Side-chain changes in a nanobody against MutT4

A tryptophan on a loop of the bacterial mutator protein MutT4 marked the site studied here, a broad aromatic face on a surface otherwise rich in charged residues. The starting nanobody met it with CDR3, while CDR1 lay against a group of glutamates and CDR2 covered strands near the target's N-terminus. All structures and effects on binding were computed, so they are plausible guesses rather than measurements.

Target sequence: MTDITVDLNGYCVNLRVAAIVTRGTEVLLCRPRGHDWWFLPGGRIKTNEDSHAALHRELTEEIGPGFEVIRPTVIVENFFDLDGTRFHELCTIYEVAWNGGELNGNPAEYEEVFAWFPREQLADIVLKPDFLKEPINNPQPGLQLIVNRDN

Starting nanobody: QVQLVESGGGLVQAGGSLRLSCAASGFKFRKYNFGWYRQAPGKQRELVAAIIYERFKKYGDSVKGRFTISRGNAKNTVYLQMNSLSVEDTAVYYCADGYQFAPFGFGGEEPDYWGQGTQVTVSS

Predicted starting complex, target first:
């Protein structure tokens, strides 16, 4: 099985998952060491792997067991440029409950920092992508579709 | 601890080939993009090749068609295959990385981490 990234007519096409991991009123974010912006934990989907399986695998690797996958909550179609490469991403975002103790991911994660944030603090941080602040703070009962285009 | 360790450098005759390797440890390899840079005596360090995810490869004009960047996620290793080498390819070659959502490569952004470098010397 291999991560789903393909070159289609000069676009980098990715299939991804991410998780809104909650503990009470807090949400889990991660930040690469040496950077000042945060993002949701997750990763790419592999061939012949559904999004639920991909999310479970990525979270187990990153934060360890102790979570419960609740439901998919947002699908994002994300169109952006990064360093001269055009991206076309489909990301399925899951609501996830953390019921464990301390995060216990792979020690190779030392270059990524995980932290819990009260939802009201999201306005004061750089989240990538920024439009995710809205569904994190105001979750909908059904599945949302969000289309983002960075020009 | 984060490490990028280059190997495979050495002395080679013009027209020859070398394969450089960069062993990565201390971080989640799959979350990073990689590049090879080089610095010749008296010159500034330059990006030679970058690999975005597994498939998007970019090359400097002077090496396009001769060099190939690749990565082996199972071995946490990045490679640079260098063919048809000339004396102008003599340099210290550095492996570097950048987190996949950060700018990296020909956009002028700096890598997150650097290896110590490996010397490549091409004799005429």

Residues are numbered sequentially along each chain, without an antibody numbering scheme. Each round mutated the template, meaning the best design so far, which at first was the starting nanobody.

In round 1, adding F56K/Y113W to the binder was predicted to weaken binding. Phe56 in CDR2 had rested on the target's Val6, Asp7, Tyr11 and Cys12, and Tyr113 in CDR3 had hydrogen-bonded to target Glu111. The variant could not be placed reliably, leaving its contacts unknown and neither mutation singled out.

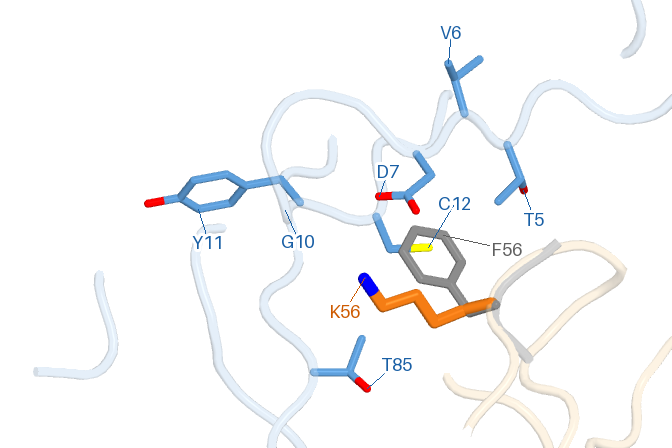
F56K, with the old side chain in gray, the new one in orange, and target residues including Val6, Asp7, Tyr11 and Cys12 in blue. Throughout, dashed lines are the polar contacts of just the one model drawn; the discussion ignores those that don't recur across predictions.

The binder with F56Y, in round 2, was expected to bind less avidly than the template. Tyrosine added only a hydroxyl to the ring lying against target Val6 and Cys12, yet no dependable pose emerged. That patch may have had little tolerance for a polar tip.

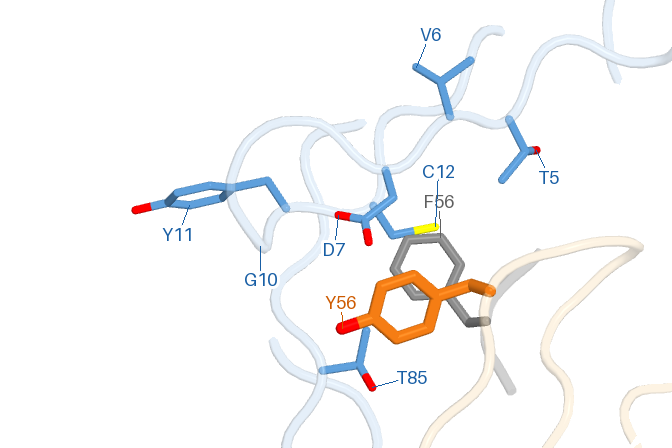
F56Y beside target Val6, Asp7, Tyr11 and Cys12.

Y53F/A102F appeared detrimental to predicted binding in round 3. Without its hydroxyl, CDR2 residue 53 still touched target Thr5, Cys12, Arg44 and Phe87 but lost its packing and hydrogen bond with Asn14. In CDR3, Phe102 lay against target Arg16, Ala18 and Phe39, where alanine had touched Trp37, and binder Phe101 lost target Arg16. Either the missing bond or the rearranged loop could have been responsible.

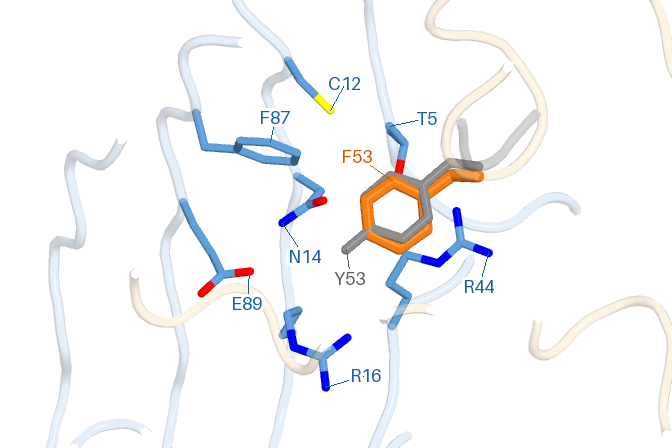
Y53F among target Thr5, Cys12, Asn14, Arg44 and Phe87.

Adding Y53H/F104K in round 4 was predicted to make binding far weaker. Tyr53 had spread across the target's strands, and Phe104 in CDR3 had bonded to target Asp83 through its backbone. Histidine offers less packing surface than tyrosine, but with the complex uncertain and both positions changed, the cause stayed open.

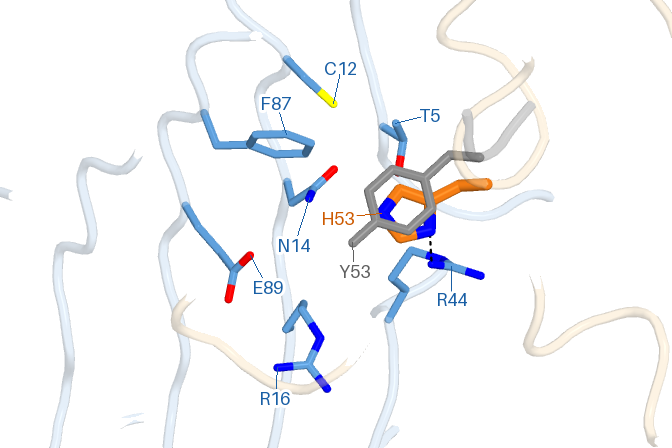
Y53H near target Cys12, Asn14, Arg44 and Phe87.

In round 5, the binder with G26T was expected to hold the target less tightly than the template. Gly26 in CDR1 had only grazed target Tyr110 and Glu111, and threonine gained a hydrogen bond to Glu111. However, the binder shifted. Despite some new contacts elsewhere, its Phe101 left target Arg16 and Trp37, and its Pro103 left Leu82. The lost CDR3 packing probably outweighed the gains.

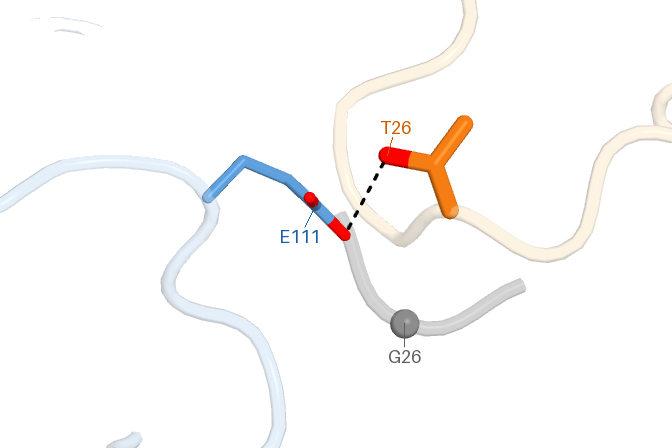
G26T next to target Glu111.

R30Q/G105N, in round 6, appeared harmful to modelled binding. Arg30 in CDR1 had formed salt bridges with target Asp3 and Glu58, despite the nearby positive charges of Lys46 and Arg57, whereas glutamine found no lasting partner. In CDR3, Asn105 touched target Phe80 in place of glycine's backbone hydrogen bond to Asp83, and the whole binder moved.

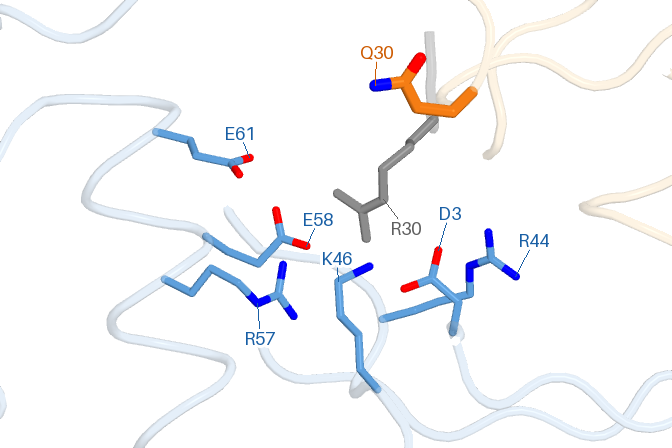
R30Q with target Asp3, Lys46, Arg57 and Glu58.

Adding Y53R/Y113K in round 7 was predicted to weaken binding greatly. The tyrosines had hydrogen-bonded to target Asn14 and Glu111, respectively, and their replacements could not be located with confidence. An arginine at binder position 53 might have been repelled by target Arg44, though the paired change could not establish that.

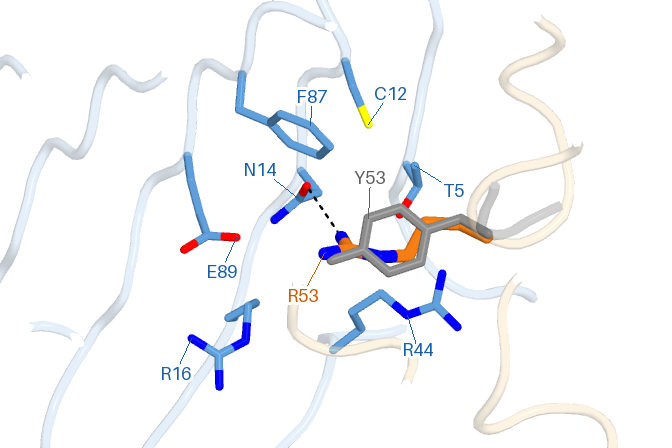
Y53R near target Asn14, Arg16, Arg44 and Phe87.

The binder with R30H/G105A, in round 8, was computed to bind less avidly than the template. His30 merely brushed target Arg44, giving up the salt bridges to Asp3 and Glu58, and Ala105 skimmed target Leu82 without bonding to Asp83. The pose shifted again. Together with round 6, this suggested a need for a long, positive side chain at position 30, although both rounds had also changed Gly105.

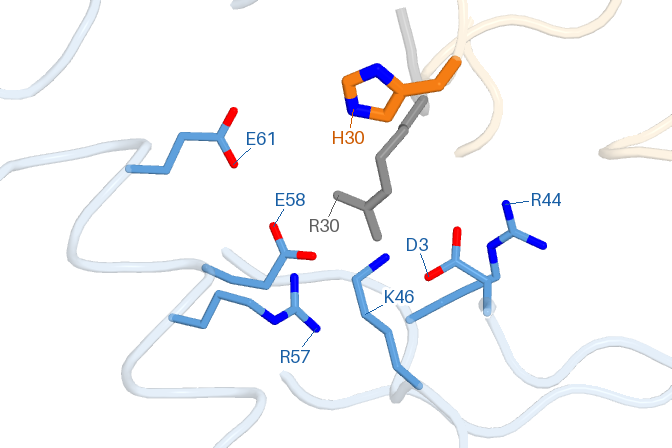
R30H with target Asp3, Arg44 and Glu58.

K58N/F104N appeared strongly detrimental to predicted binding in round 9. Lys58 in CDR2 had hydrogen-bonded to target Thr85 and the backbone of Asp83, so both mutations fell on residues holding the same stretch of the target. No trustworthy pose resulted. Asparagine may have lacked lysine's reach, or CDR3 may have needed the Phe104 ring for its shape.

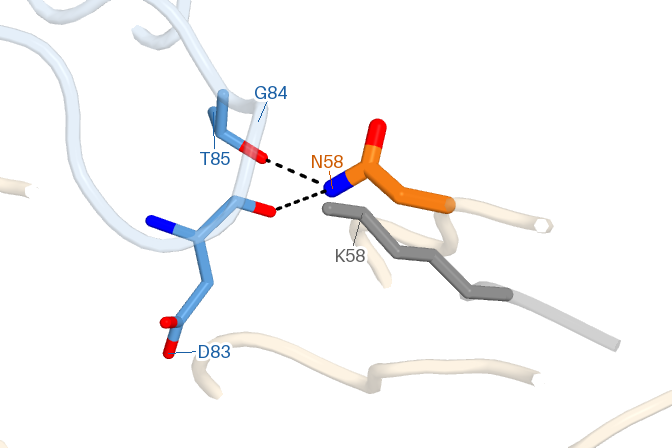
K58N beside target Asp83, Gly84 and Thr85.

In round 10, adding K31Y was predicted to make binding far weaker. Lys31 in CDR1 had paired with target Glu62 and hydrogen-bonded to the backbone of Gly42. The variant had no well-defined placement, but here the loss belonged to a single mutation. A bulky, neutral ring presumably could not replace a slender, positive side chain in this acidic spot.

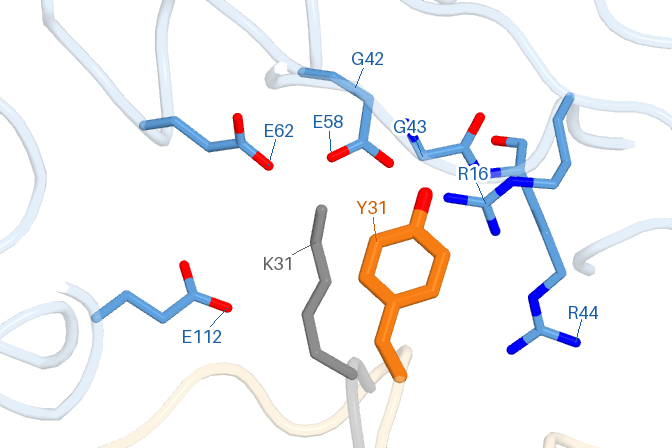
K31Y laid onto the template's pose, with target Gly42, Glu58 and Glu62.

The binder with F27R/K31Q, in round 11, was expected to bind much less avidly than the template. Phe27 in CDR1 had leaned on target Glu111, and the new contacts could not be resolved. Glutamine can donate hydrogen bonds but cannot form a salt bridge with target Glu62, which fitted a need for charge at binder position 31, though F27R may have contributed.

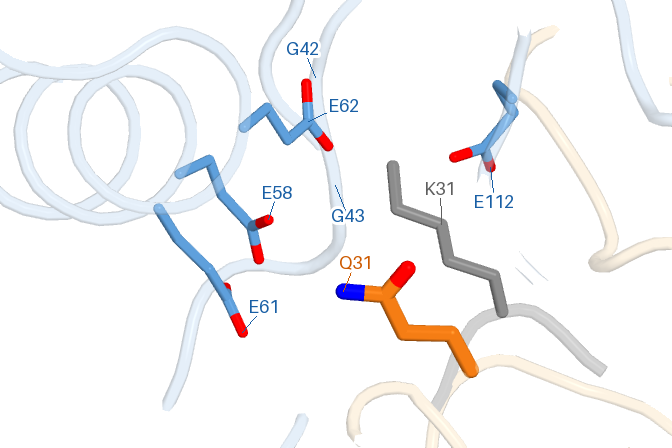
K31Q among target Gly42, Glu58, Glu61 and Glu62.

Y99H/Q100E appeared beneficial to predicted binding in round 12, and the variant became the template. Gln100 in CDR3 had scarcely reached target Arg44 and Leu82, whereas glutamate formed a salt bridge with Arg16. His99 retained tyrosine's contacts with target Pro32 and Phe39 and its hydrogen bond to Glu112, but packed less widely. Elsewhere, binder Arg30 gained a backbone hydrogen bond to target Arg44, and binder Tyr53 lost its bond to Asn14. The new charge pair was the likeliest explanation, although neither mutation was tried alone.

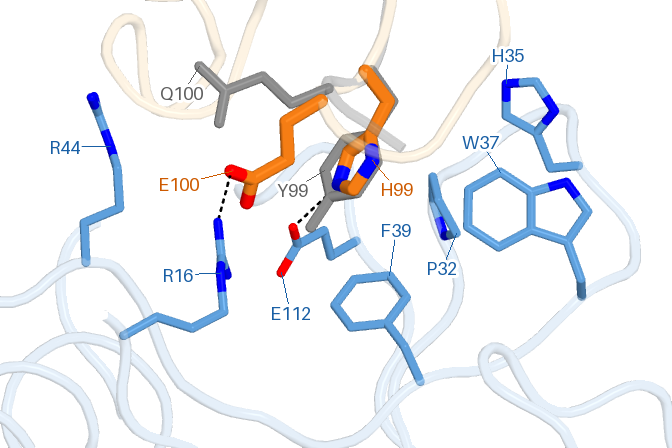
Y99H/Q100E with target Arg16, Pro32, Trp37, Phe39 and Glu112.

Adding K31R/F101W to this template in round 13 was predicted to weaken binding. Arg31 preserved lysine's bonds to target Gly42 and Glu62 and added a salt bridge to Glu112. Trp101 stayed on target Arg16 and Trp37 but lost phenylalanine's contact with Phe39. The larger side chains may have fitted less well, but the contacts did not clearly explain the decline.

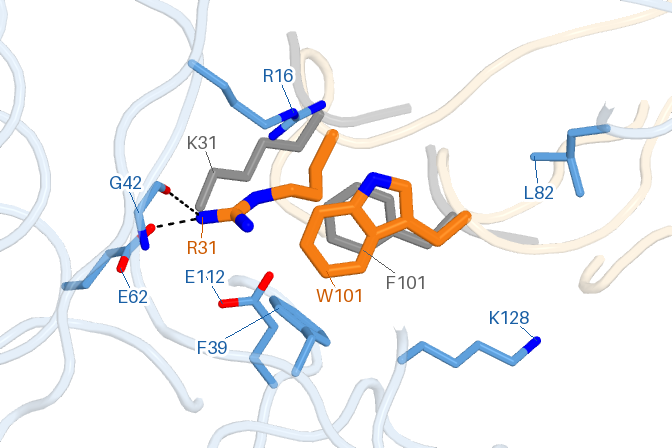
K31R/F101W with target Arg16, Phe39, Gly42, Glu62 and Glu112.

In round 14, the binder with F101A/G107A was expected to bind far less avidly than the template. Ala101 touched only target Phe39, giving up Arg16 and Trp37. Ala107 kept glycine's backbone bond to target Asp83 and added packing there and on Leu82, while binder Tyr113 lost its bond to Glu111. Removing the ring that spanned the target's aromatic patch was the probable cost, though it was not isolated.

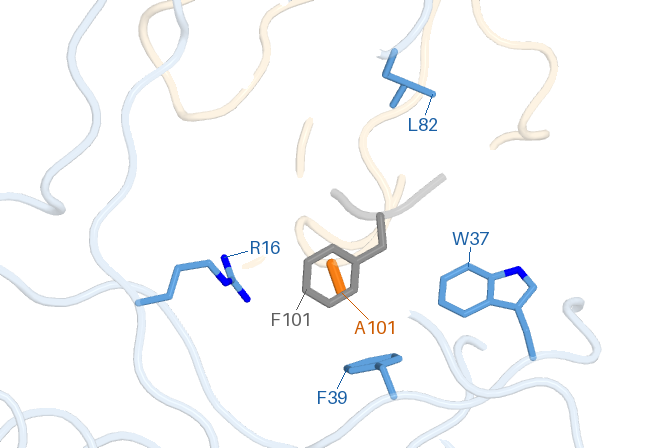
F101A facing target Arg16, Trp37, Phe39 and Leu82.

F27N/A102F, in round 15, appeared severely detrimental to modelled binding. Phe27 had contacted target Glu111 and Ala102 had sat against Trp37, but the variant gave no reliable arrangement. Phenylalanine at binder position 102 had also fared poorly in round 3, hinting at limited room there, although another mutation accompanied it each time.

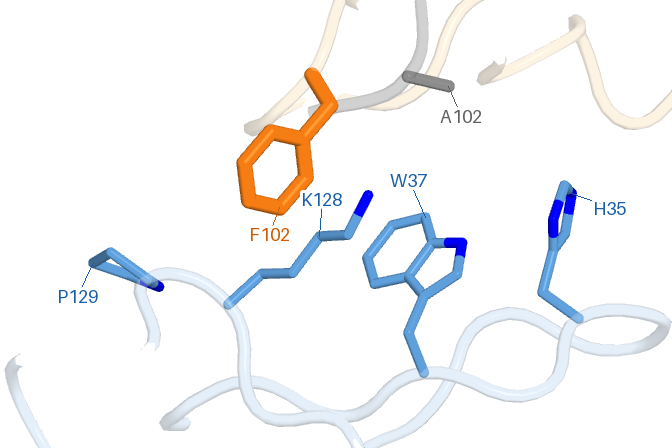
A102F near target His35, Trp37, Lys128 and Pro129.

Adding F56V in round 16 was predicted to make binding tighter, and the mutation was carried forward. In the template, Phe56 had lain against target Asp7, Gly10 and Thr85. Valine kept Asp7 and Thr85 and exchanged Gly10 for Cys12, which binder Tyr53 no longer touched, while binder Arg55 gained packing on target Thr5. A compact, nonpolar side chain may have let CDR2 settle more comfortably on the strands.

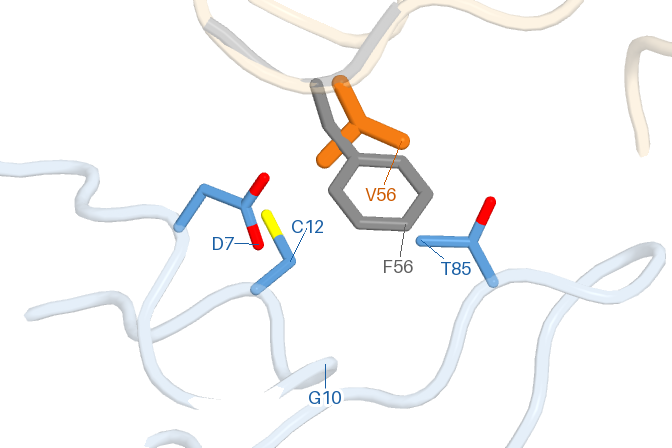
F56V beside target Asp7, Gly10, Cys12 and Thr85.

The binder with R55V/G105I, in round 17, was expected to bind more avidly than the template and replaced it. Arg55 in CDR2 had touched target Thr5 and bonded to its backbone, whereas valine lay along Thr5, Val6 and Asp7. Ile105 kept the backbone bond to target Asp83 and also packed against that residue, as did binder Phe106, although binder Lys58 lost its bond there. Added packing in either loop could have accounted for the gain.

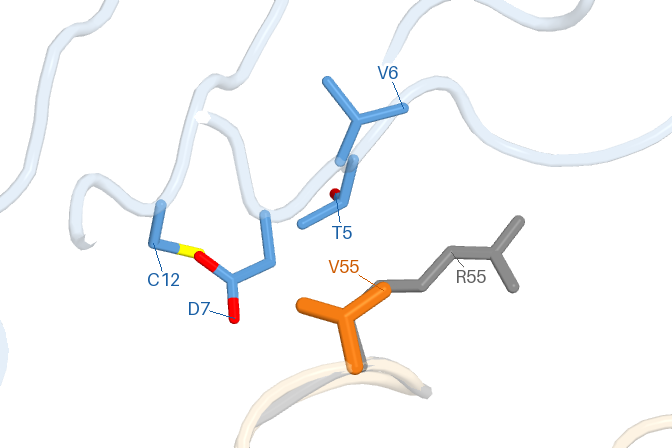
R55V along target Thr5, Val6, Asp7 and Cys12.

V56F appeared inconsequential for predicted binding in round 18, so the template kept valine. Val56 now touched target Cys12 and Thr85, and phenylalanine added Asp7, Gly10 and Tyr11 without a clear benefit. More contacts did not make a better design. Set beside round 16, this suggested that valine's advantage depended on its surroundings, perhaps on neighbouring residue 55.

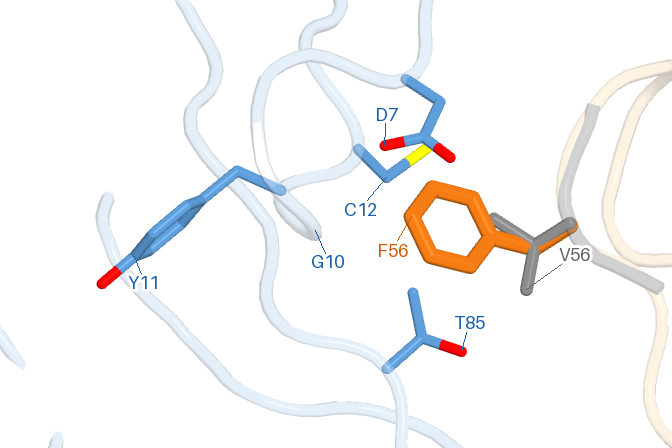
V56F with target Asp7, Gly10, Tyr11, Cys12 and Thr85.

The best design overall was the variant from round 17, carrying R55V/F56V/Y99H/Q100E/G105I. It was predicted to bind far better than the starting nanobody, and its interface was modelled with confidence.

Final nanobody: QVQLVESGGGLVQAGGSLRLSCAASGFKFRKYNFGWYRQAPGKQRELVAAIIYEVVKKYGDSVKGRFTISRGNAKNTVYLQMNSLSVEDTAVYYCADGHEFAPFIFGGEEPDYWGQGTQVTVSS

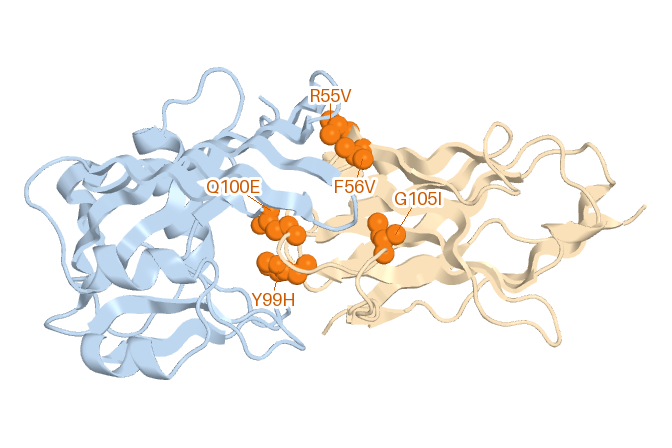
The whole final complex, with the target in pale blue, the binder in pale orange and the side chains that differ from the start as orange spheres.

The predictions favored a binder that matched the target's charges locally. In CDR1, that meant long, positive side chains: Arg30 for target Asp3 and Glu58, and Lys31 for Glu62 and the Gly42 backbone. Binder Lys28, never varied, joined them at the acidic helix. In CDR3, the favored design instead offered a negative Glu100 to target Arg16. Beside it, His99 and Phe101 laid rings against target Trp37 and Phe39, while the backbone of binder residues 104 to 106 held target Asp83, with Ile105 adding packing. In CDR2, the predictions favored Tyr53 against target Thr5, Arg44 and Phe87, nonpolar side chains at binder positions 55 and 56, and Lys58 within reach of target Thr85.

The clearest changes to avoid, each predicted to hurt on its own, were tyrosine at binder position 31 or 56 and threonine at 26. Paired mutations argued more tentatively against removing the charge at 30, replacing Phe27, Tyr53, Lys58, Phe104 or Tyr113, resizing Phe101, or putting a large ring at 102. Overall, the predictions favored adding a charge partner or snug packing while leaving the CDR1 salt bridges and the CDR3 aromatic contacts in place.